One aspartate sits on a helix of the target, large ribosomal subunit protein eL18, offering an antibody both a negative charge and a stretch of accessible backbone. Glutamates surround it, with a few nonpolar patches among them.

The target sequence: MSSKTNPRLNDLIAELKSTSRETDADVWQDIADRLEKPRRTHAEVNLGRIERYAREEETVVVPGKVLGSGALQKNVTVAAVDFSSSAETKIDQVGETVPLEHVLEENPDGANVRVIR

The starting antibody Fv: VH: EVQLVESGGGLVQPGRSLRLSCTASGFTFSNAWMSWVRQAPGKGLEWVAEIRNKANNYHTEYAESVKGRFTISRDDSKSIVYLQMNSLRTEDTALYYCTRGRISSKPSPVRIFNPMKVWGKGTTVTVSS VL: DIQMTQSPSSVSASVGDRVTITCRASQSIRKYFNWYQQKPGKAPKLLIYAASFLRSGVPSRFSGSGSGTDFTLTISSLQPEDFASYFCQQDYSTPYTFGGGTKVEME

Backbone model:
């Protein structure tokens, strides 16, 4: 189904906007705006790109899907809308995969968050 | 390959002690939160204990049913989690699973998503007269 | 302690059936909620975490929903490999309590 009919994605977008207003963290509004765009414009990010740009102990947010090409050795929390099986497996060996909703619960002010697109 | 391998189960009499071990491989053990979960024969699952990582000061939590009798500990240099079980009762008879939760080097708030993503095959503890 | 009341305790079903399992928490746990599958003689396996997030490799016929106190696992079209026991669990606060389980068995 398109993102327009995806109730989870619509709820996530609303939650991102609400959290941005409550915490004054622009990062959540920026992610929400990107996810409101057509699905073809959503991020598709491989592990190699995460390894290159992420720093140890950061929370990496991907406004889209994480794919399994490349390697990841850094300890990071990776939050996304979706993960390929290979991406989840590789990340879970050194860090963790979480849904984007998780980060809003744990880190609503956006501190130590890096967006990778 | 991610693995958790439990050992140390056996048949013991009530009031005696037993120490379980869980050897971990294939992931960054020193950043992982680890737990024990048990399952009595033909019964459901019961969380027993949790030990967090060094960044969380090795914080431990226990189910009320085992508090004061069981001690969870870990050796990060060997990638081993232990469960010391003292004053065993017949109600402690179960298959004991080692589980791995989150991996994070950051200190974490009290309330955190912590699904048990990896399970061992378990080791059987039978407490019988 | 947060009690997790899971129902039904068992269900007899045929391949192709829609199966629904429910779990109720004794207090709000927001979305700190997981589903596990356990086949006979095997360790449990995580299916769904954060109430609705499917773990990679889990078939799309599985879905989870709910927030607060009421949660549902749905298998849209039961397959032979889905005959198993299913357990809900809250990870809102220790002790991380499990529901009593639901055995899905062949009719």
């Amino acid at each position: 189904m398109s993102s327009k009919t995806n109730p989870r994605l619509n709820d996530l977008i609303a939650e991102l906007k609400s959290t941005s207003r409550e915490t004054d963290a622009d990062v959540w509004q920026d992610i929400a705006d990107r996810l409101e765009k057509p699905r073809r414009t959503h991020a598709e990010v491989n592990l190699g790109r995460i390894e290159r740009y992420a720093r140890e102990e950061e929370t990496v947010v991907v406004p889209g899907k994480v794919l399994g090409s490349g390697a990841l050795q850094k300890n990071v929390t990776v939050a996304a809308v979706d993960f390929s099986s290979s991406a989840e497996t590789k990340i879970d060996q050194v860090g963790e995969t979480v849904p984007l909703e998780h980060v809003l619960e744990e880190n609503p002010d956006g501190a130590n968050v890096r967006v990778i697109r | 390959e991610v693995q958790l391998v439990e050992s140390g189960g056996g048949l013991v009499q009530p009031g005696r002690s037993l120490r379980l071990s869980c050897t971990a491989s294939g992931f960054t053990f020193s950043n992982a939160w680890m737990s024990w979960v048990r399952q009595a024969p033909g019964k459901g699952l019961e969380w027993v204990a949790e030990i967090r990582n060094k960044a969380n000061n090795y914080h431990t939590e226990y189910a009320e049913s085992v508090k004061g009798r069981f001690t969870i500990s870990r050796d990060d240099s060997k990638s081993i989690v232990y469960l010391q079980m003292n004053s065993l009762r017949t109600e402690d008879t179960a298959l004991y699973y080692c589980t791995r939760g989150r991996i994070s080097s950051k200190p974490s708030p009290v309330r955190i998503f912590n699904p048990m993503k990896v399970w061992g095959k378990g080791t059987t503890v039978t407490v019988s007269s | 302690d947060i009690q997790m009341t899971q129902s039904p305790s068992s269900v007899s079903a045929s391949v192709g059936d829609r199966v629904t399992i429910t779990c109720r928490a004794s207090q709000s746990i927001r979305k700190y909620f997981n589903w596990y599958q356990q086949k006979p003689g095997k360790a449990p396996k995580l299916l769904i975490y954060a109430a609705s997030f499917l773990r990679s490799g889990v078939p799309s016929r599985f879905s989870g929903s709910g927030s607060g106190t009421d949660f549902t696992l749905t298998i849209s079209s039961l397959q032979p490999e889905d005959f198993a026991s299913y357990f809900c669990q809250q990870d809102y606060s220790t002790p991380y309590t499990f529901g009593g389980g639901t055995k899905v068995e062949m009719e």

Numbering runs sequentially along each chain, and antibody residues are marked VH or VL. Every structure and outcome here is predicted by computation, and none is measured.

The first variant pairs VH Ile103 to Tyr with VH Phe113 to Thr, both in CDR-H3, and comes out far behind in the prediction. In the parent sequence, the best design so far, the isoleucine rests on target Gly95 and the phenylalanine on target His102. The variant cannot be placed reliably on the target, and neither mutation can be blamed alone.

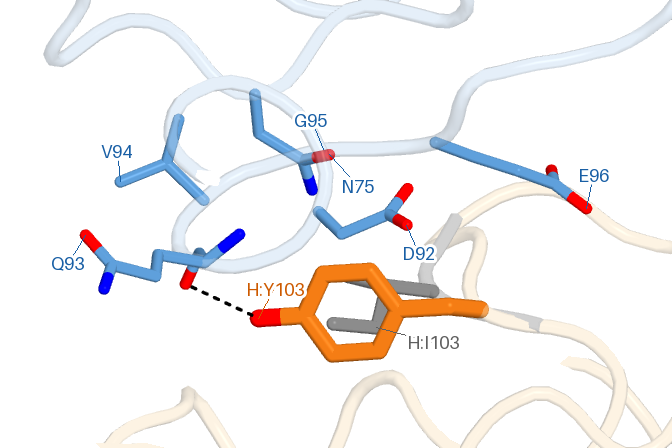
VH Ile103 to Tyr near target Val94, Gly95 and Glu96, with the old side chain gray, the new one orange and the target blue. Throughout, dashed lines are the polar contacts of just the one model drawn; a bond that most other predictions lack is treated as absent in the text.

VL Arg55 to Thr, in CDR-L2, gives a poorer predicted binder. Arginine forms a salt bridge with target Glu88, while the short, neutral threonine finds no lasting contact. Losing that charge pair probably accounts for much of the setback.

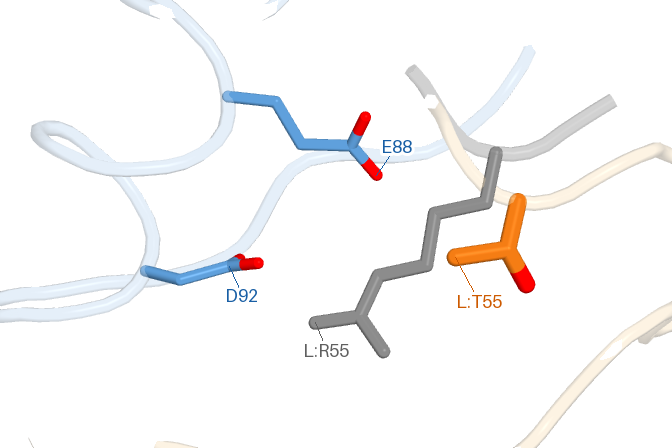
VL Arg55 to Thr beside target Glu88 and Asp92.

With VH Lys106 to Arg, in CDR-H3, the prediction is about level. Both side chains lie against target Glu57, but arginine drops the hydrogen bond to target Thr59, which suggests that bond is dispensable. The parent sequence keeps its lysine.

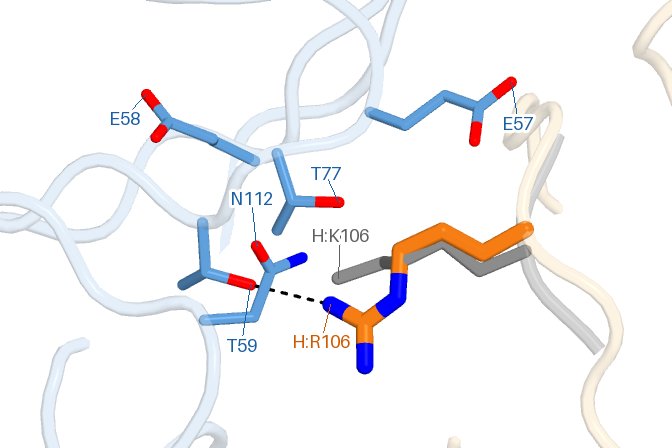
VH Lys106 to Arg near target Glu57, Glu58 and Thr59.

Changing VH Lys117 to Asn, also in CDR-H3, makes a much poorer predicted binder. Lysine pairs with the helix aspartate, target Asp92, and hydrogen bonds to the backbone and side chain of target Thr97. Asparagine has neither the charge nor the reach, which may be why no dependable binding arrangement emerges.

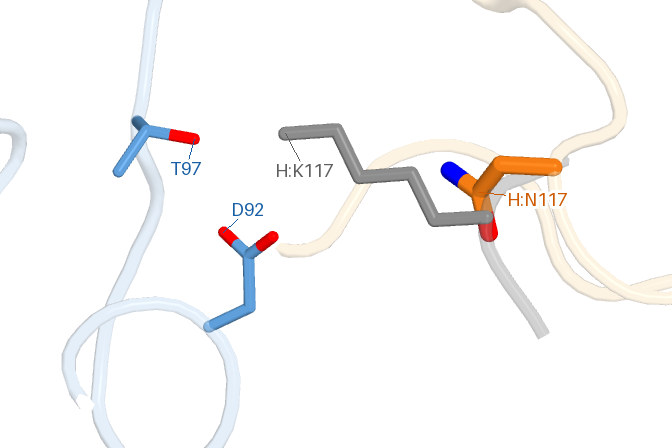
VH Lys117 to Asn with target Asp92 and Thr97.

In CDR-H1, VH Phe27 to Glu falls far behind in the prediction. The ring sits against target Gln93, whereas glutamate only grazes Gln93 and Val94, and VH Ser105 loses hydrogen bonds to target Glu57 and Asn75. Trading a broad ring for a negative charge likely suits this acidic surface badly.

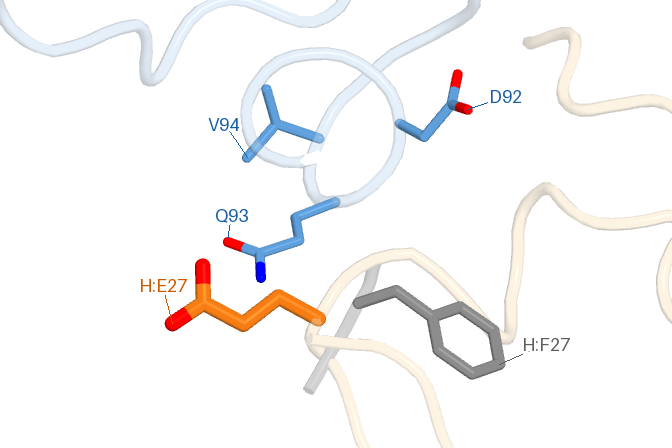
VH Phe27 to Glu beside target Asp92, Gln93 and Val94.

Next door, VH Gly26 to His leaves predicted binding essentially unchanged. Either residue just brushes target Gln93, so the added ring seems to find little to do. The mutation is not kept.

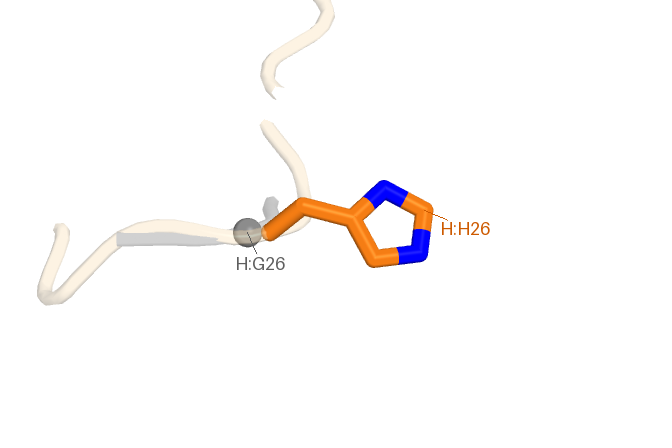
VH Gly26 to His, with no target residue near enough to draw.

VH Ile103 to Phe comes out ahead in the prediction and joins the parent sequence. Where isoleucine meets target Gly95, phenylalanine spreads across Val94, Gly95 and Glu96. Glycine leaves the backbone uncovered, and a flat ring plausibly fits over it better. Tyrosine was tried here only alongside another mutation, so the two rings cannot be compared directly.

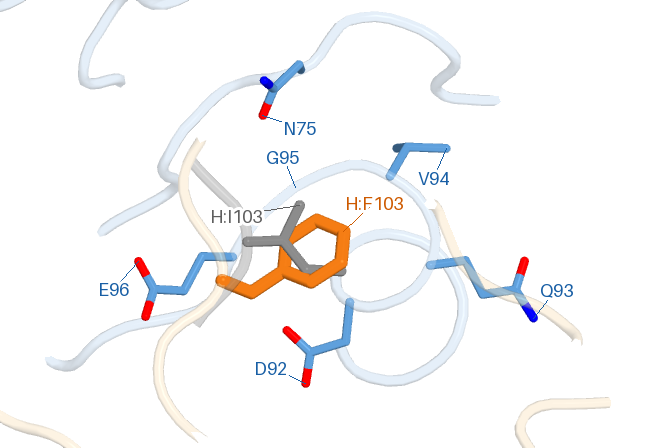
VH Ile103 to Phe by target Val94, Gly95 and Glu96.

Combining VL Arg30 to Tyr, in CDR-L1, with VL Tyr49 to Met, in the framework, yields a better predicted binder, and both carry forward. VL Tyr30 replaces a salt bridge to target Glu105 with packing on that residue and a hydrogen bond to target Glu15. VL Met49 covers target Pro99, as its predecessor does. Meanwhile VH Phe113 gains packing and a backbone hydrogen bond with target Glu106, and VH Pro115 settles against target His102. The benefit may come from this wider adjustment, and neither mutation can claim it alone.

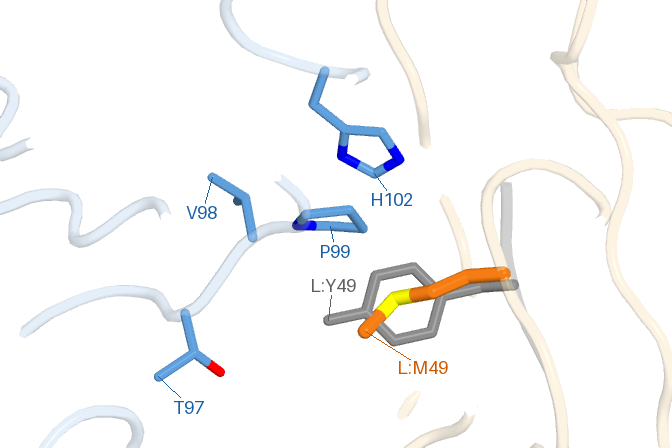
VL Tyr49 to Met near target Pro99 and His102.

VH Phe113 to Tyr together with VL Lys31 to Arg, in CDR-L1, lands far behind in the prediction. The tyrosine adds a hydrogen bond to target Glu105 but stops packing on Glu106. The arginine keeps lysine's salt bridge to target Glu15 and also pairs with Glu105. However, VL Tyr30 loses its hold on Glu15 and Glu105, and VH Pro115 leaves target Hi­s102. The new contacts may be displacing more useful ones, though the two mutations cannot be separated.

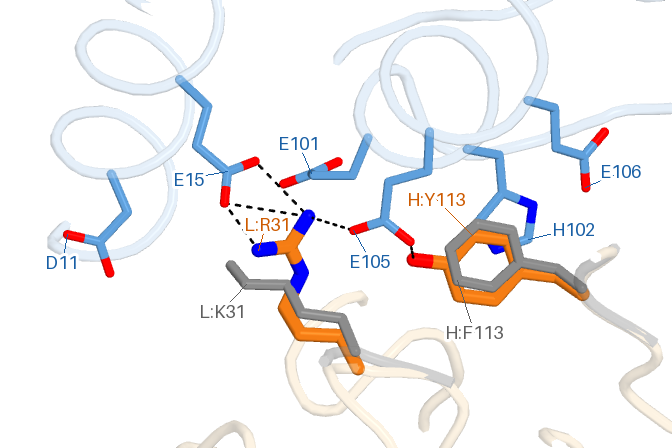
VH Phe113 to Tyr and VL Lys31 to Arg among target Glu15, His102, Glu105 and Glu106.

Mutating VL Ser56 to Leu, in CDR-L2, produces a far poorer predicted binder. Serine nestles against target Ser85 and Glu88, hydrogen bonding to Glu88 through both backbone and hydroxyl. With leucine, the antibody's placement becomes uncertain, presumably because a bulky, greasy side chain does not suit this polar spot.

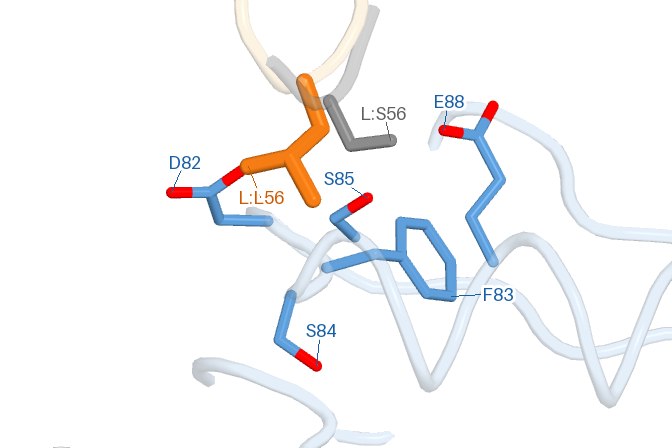
VL Ser56 to Leu next to target Ser85 and Glu88.

Back in CDR-H3, VH Ile112 to Pro moves ahead in the prediction and enters the parent sequence. Isoleucine leans on target Glu106, while proline hardly reaches it, and elsewhere VH Lys106 gains a hydrogen bond to target Thr59. The local contacts do not explain the gain. Proline may stiffen the loop in a helpful shape.

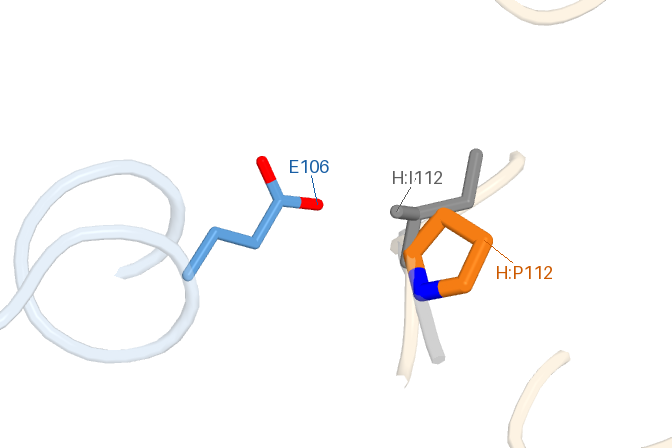
VH Ile112 to Pro with target Glu106.

Further along that loop, VH Pro115 to His comes out behind in the prediction. Both residues touch target His102, so contacts offer little explanation. Perhaps proline's restricted backbone matters here.

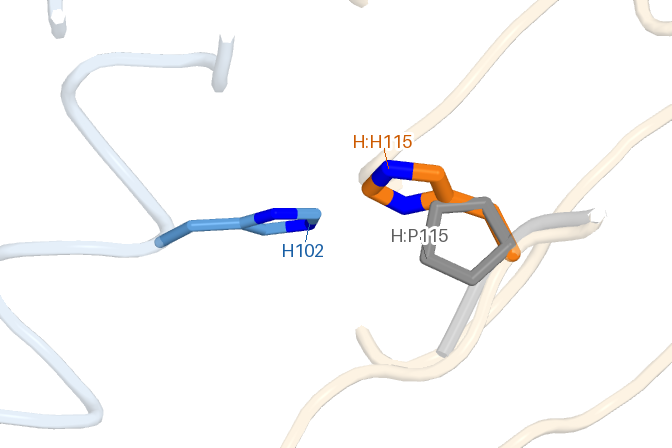
VH Pro115 to His beside target His102.

The variant with VL Ser52 to Ile, in CDR-L2, is a much poorer predicted binder. Contact with target Arg8 persists, but VL Lys31 loses its salt bridge to target Glu15, and VL Phe53 shifts from target Asp82 to Val81. The branched side chain may nudge its neighbours out of position.

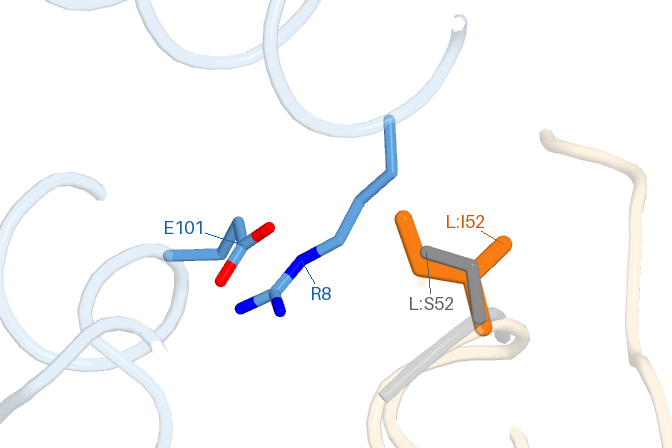
VL Ser52 to Ile near target Arg8 and Glu101.

VH Pro109 to Asn plus VH Phe113 to Leu, both in CDR-H3, trails far behind in the prediction. Asparagine gives up proline's contact with target Glu106. Leucine stays on target His102 and reaches Pro99, but lets go of Glu105 and Glu106. VH Phe103 also comes away from target Glu96, hinting at a loop rearrangement that either mutation could cause.

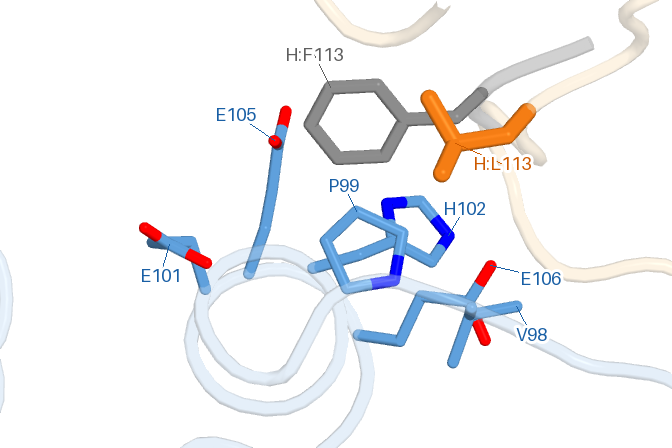
VH Phe113 to Leu among target Pro99, His102, Glu105 and Glu106.

On its own, VH Phe113 to Val makes a poorer predicted binder. Valine preserves the contacts with target His102 and Glu106, including the backbone hydrogen bond, but misses Glu105. The ring's wider span therefore appears useful.

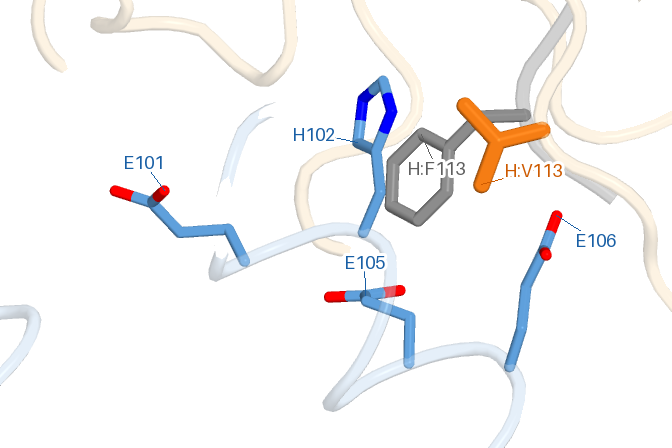
VH Phe113 to Val by target His102, Glu105 and Glu106.

At the base of CDR-H3, VH Arg100 to Gly drops far behind in the prediction. Arginine hydrogen bonds to the backbone of target Asp92, and glycine makes no stable contact. VH Phe103 also loses its packing on target Val94 and Gly95 and its backbone bond to Glu96, so the arginine may help position the loop.

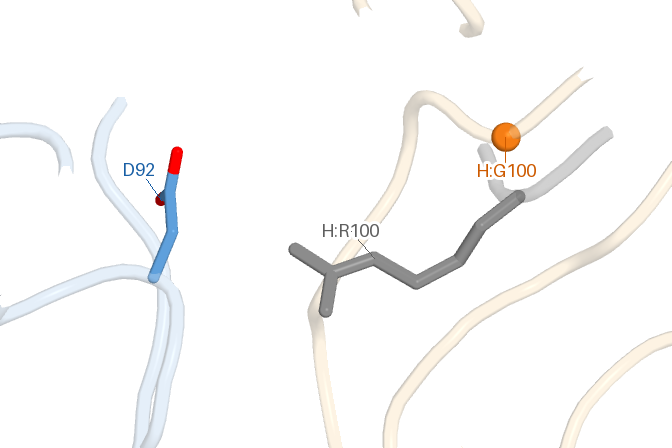
VH Arg100 to Gly with target Asp92.

The best design overall carries VH Ile103 to Phe, VH Ile112 to Pro, VL Arg30 to Tyr and VL Tyr49 to Met. It is a far better predicted binder than the starting antibody, with a confidently modelled interface.

Its sequence: VH: EVQLVESGGGLVQPGRSLRLSCTASGFTFSNAWMSWVRQAPGKGLEWVAEIRNKANNYHTEYAESVKGRFTISRDDSKSIVYLQMNSLRTEDTALYYCTRGRFSSKPSPVRPFNPMKVWGKGTTVTVSS VL: DIQMTQSPSSVSASVGDRVTITCRASQSIYKYFNWYQQKPGKAPKLLIMAASFLRSGVPSRFSGSGSGTDFTLTISSLQPEDFASYFCQQDYSTPYTFGGGTKVEME

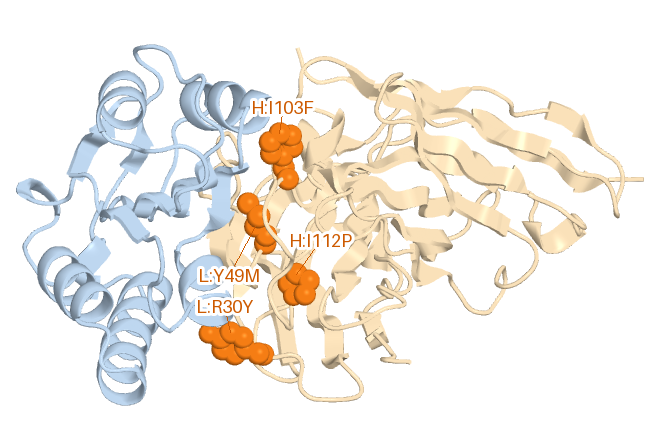
The final complex, with the target pale blue, the antibody pale orange and the side chains that differ from the start as orange spheres.

Against this target, the predictions favor long, positive side chains facing the acidic helix: VH Lys117 and VH Arg100 at target Asp92, and VL Arg55 at target Glu88. They favor phenylalanine at VH 27 against target Gln93, at VH 103 across target Val94 to Glu96, and at VH 113 over target His102, Glu105 and Glu106. VL Tyr30 and VL Met49 do well as a pair, prolines suit VH 112 and 115, and small serines suit VL 52 and 56.

The changes to avoid, by these predictions, are adding greasy bulk at those serines, stripping the positive anchors, putting an acid at VH 27 and shrinking the ring at VH 113. Even a new salt bridge deserves caution when neighbouring residues lose their own contacts.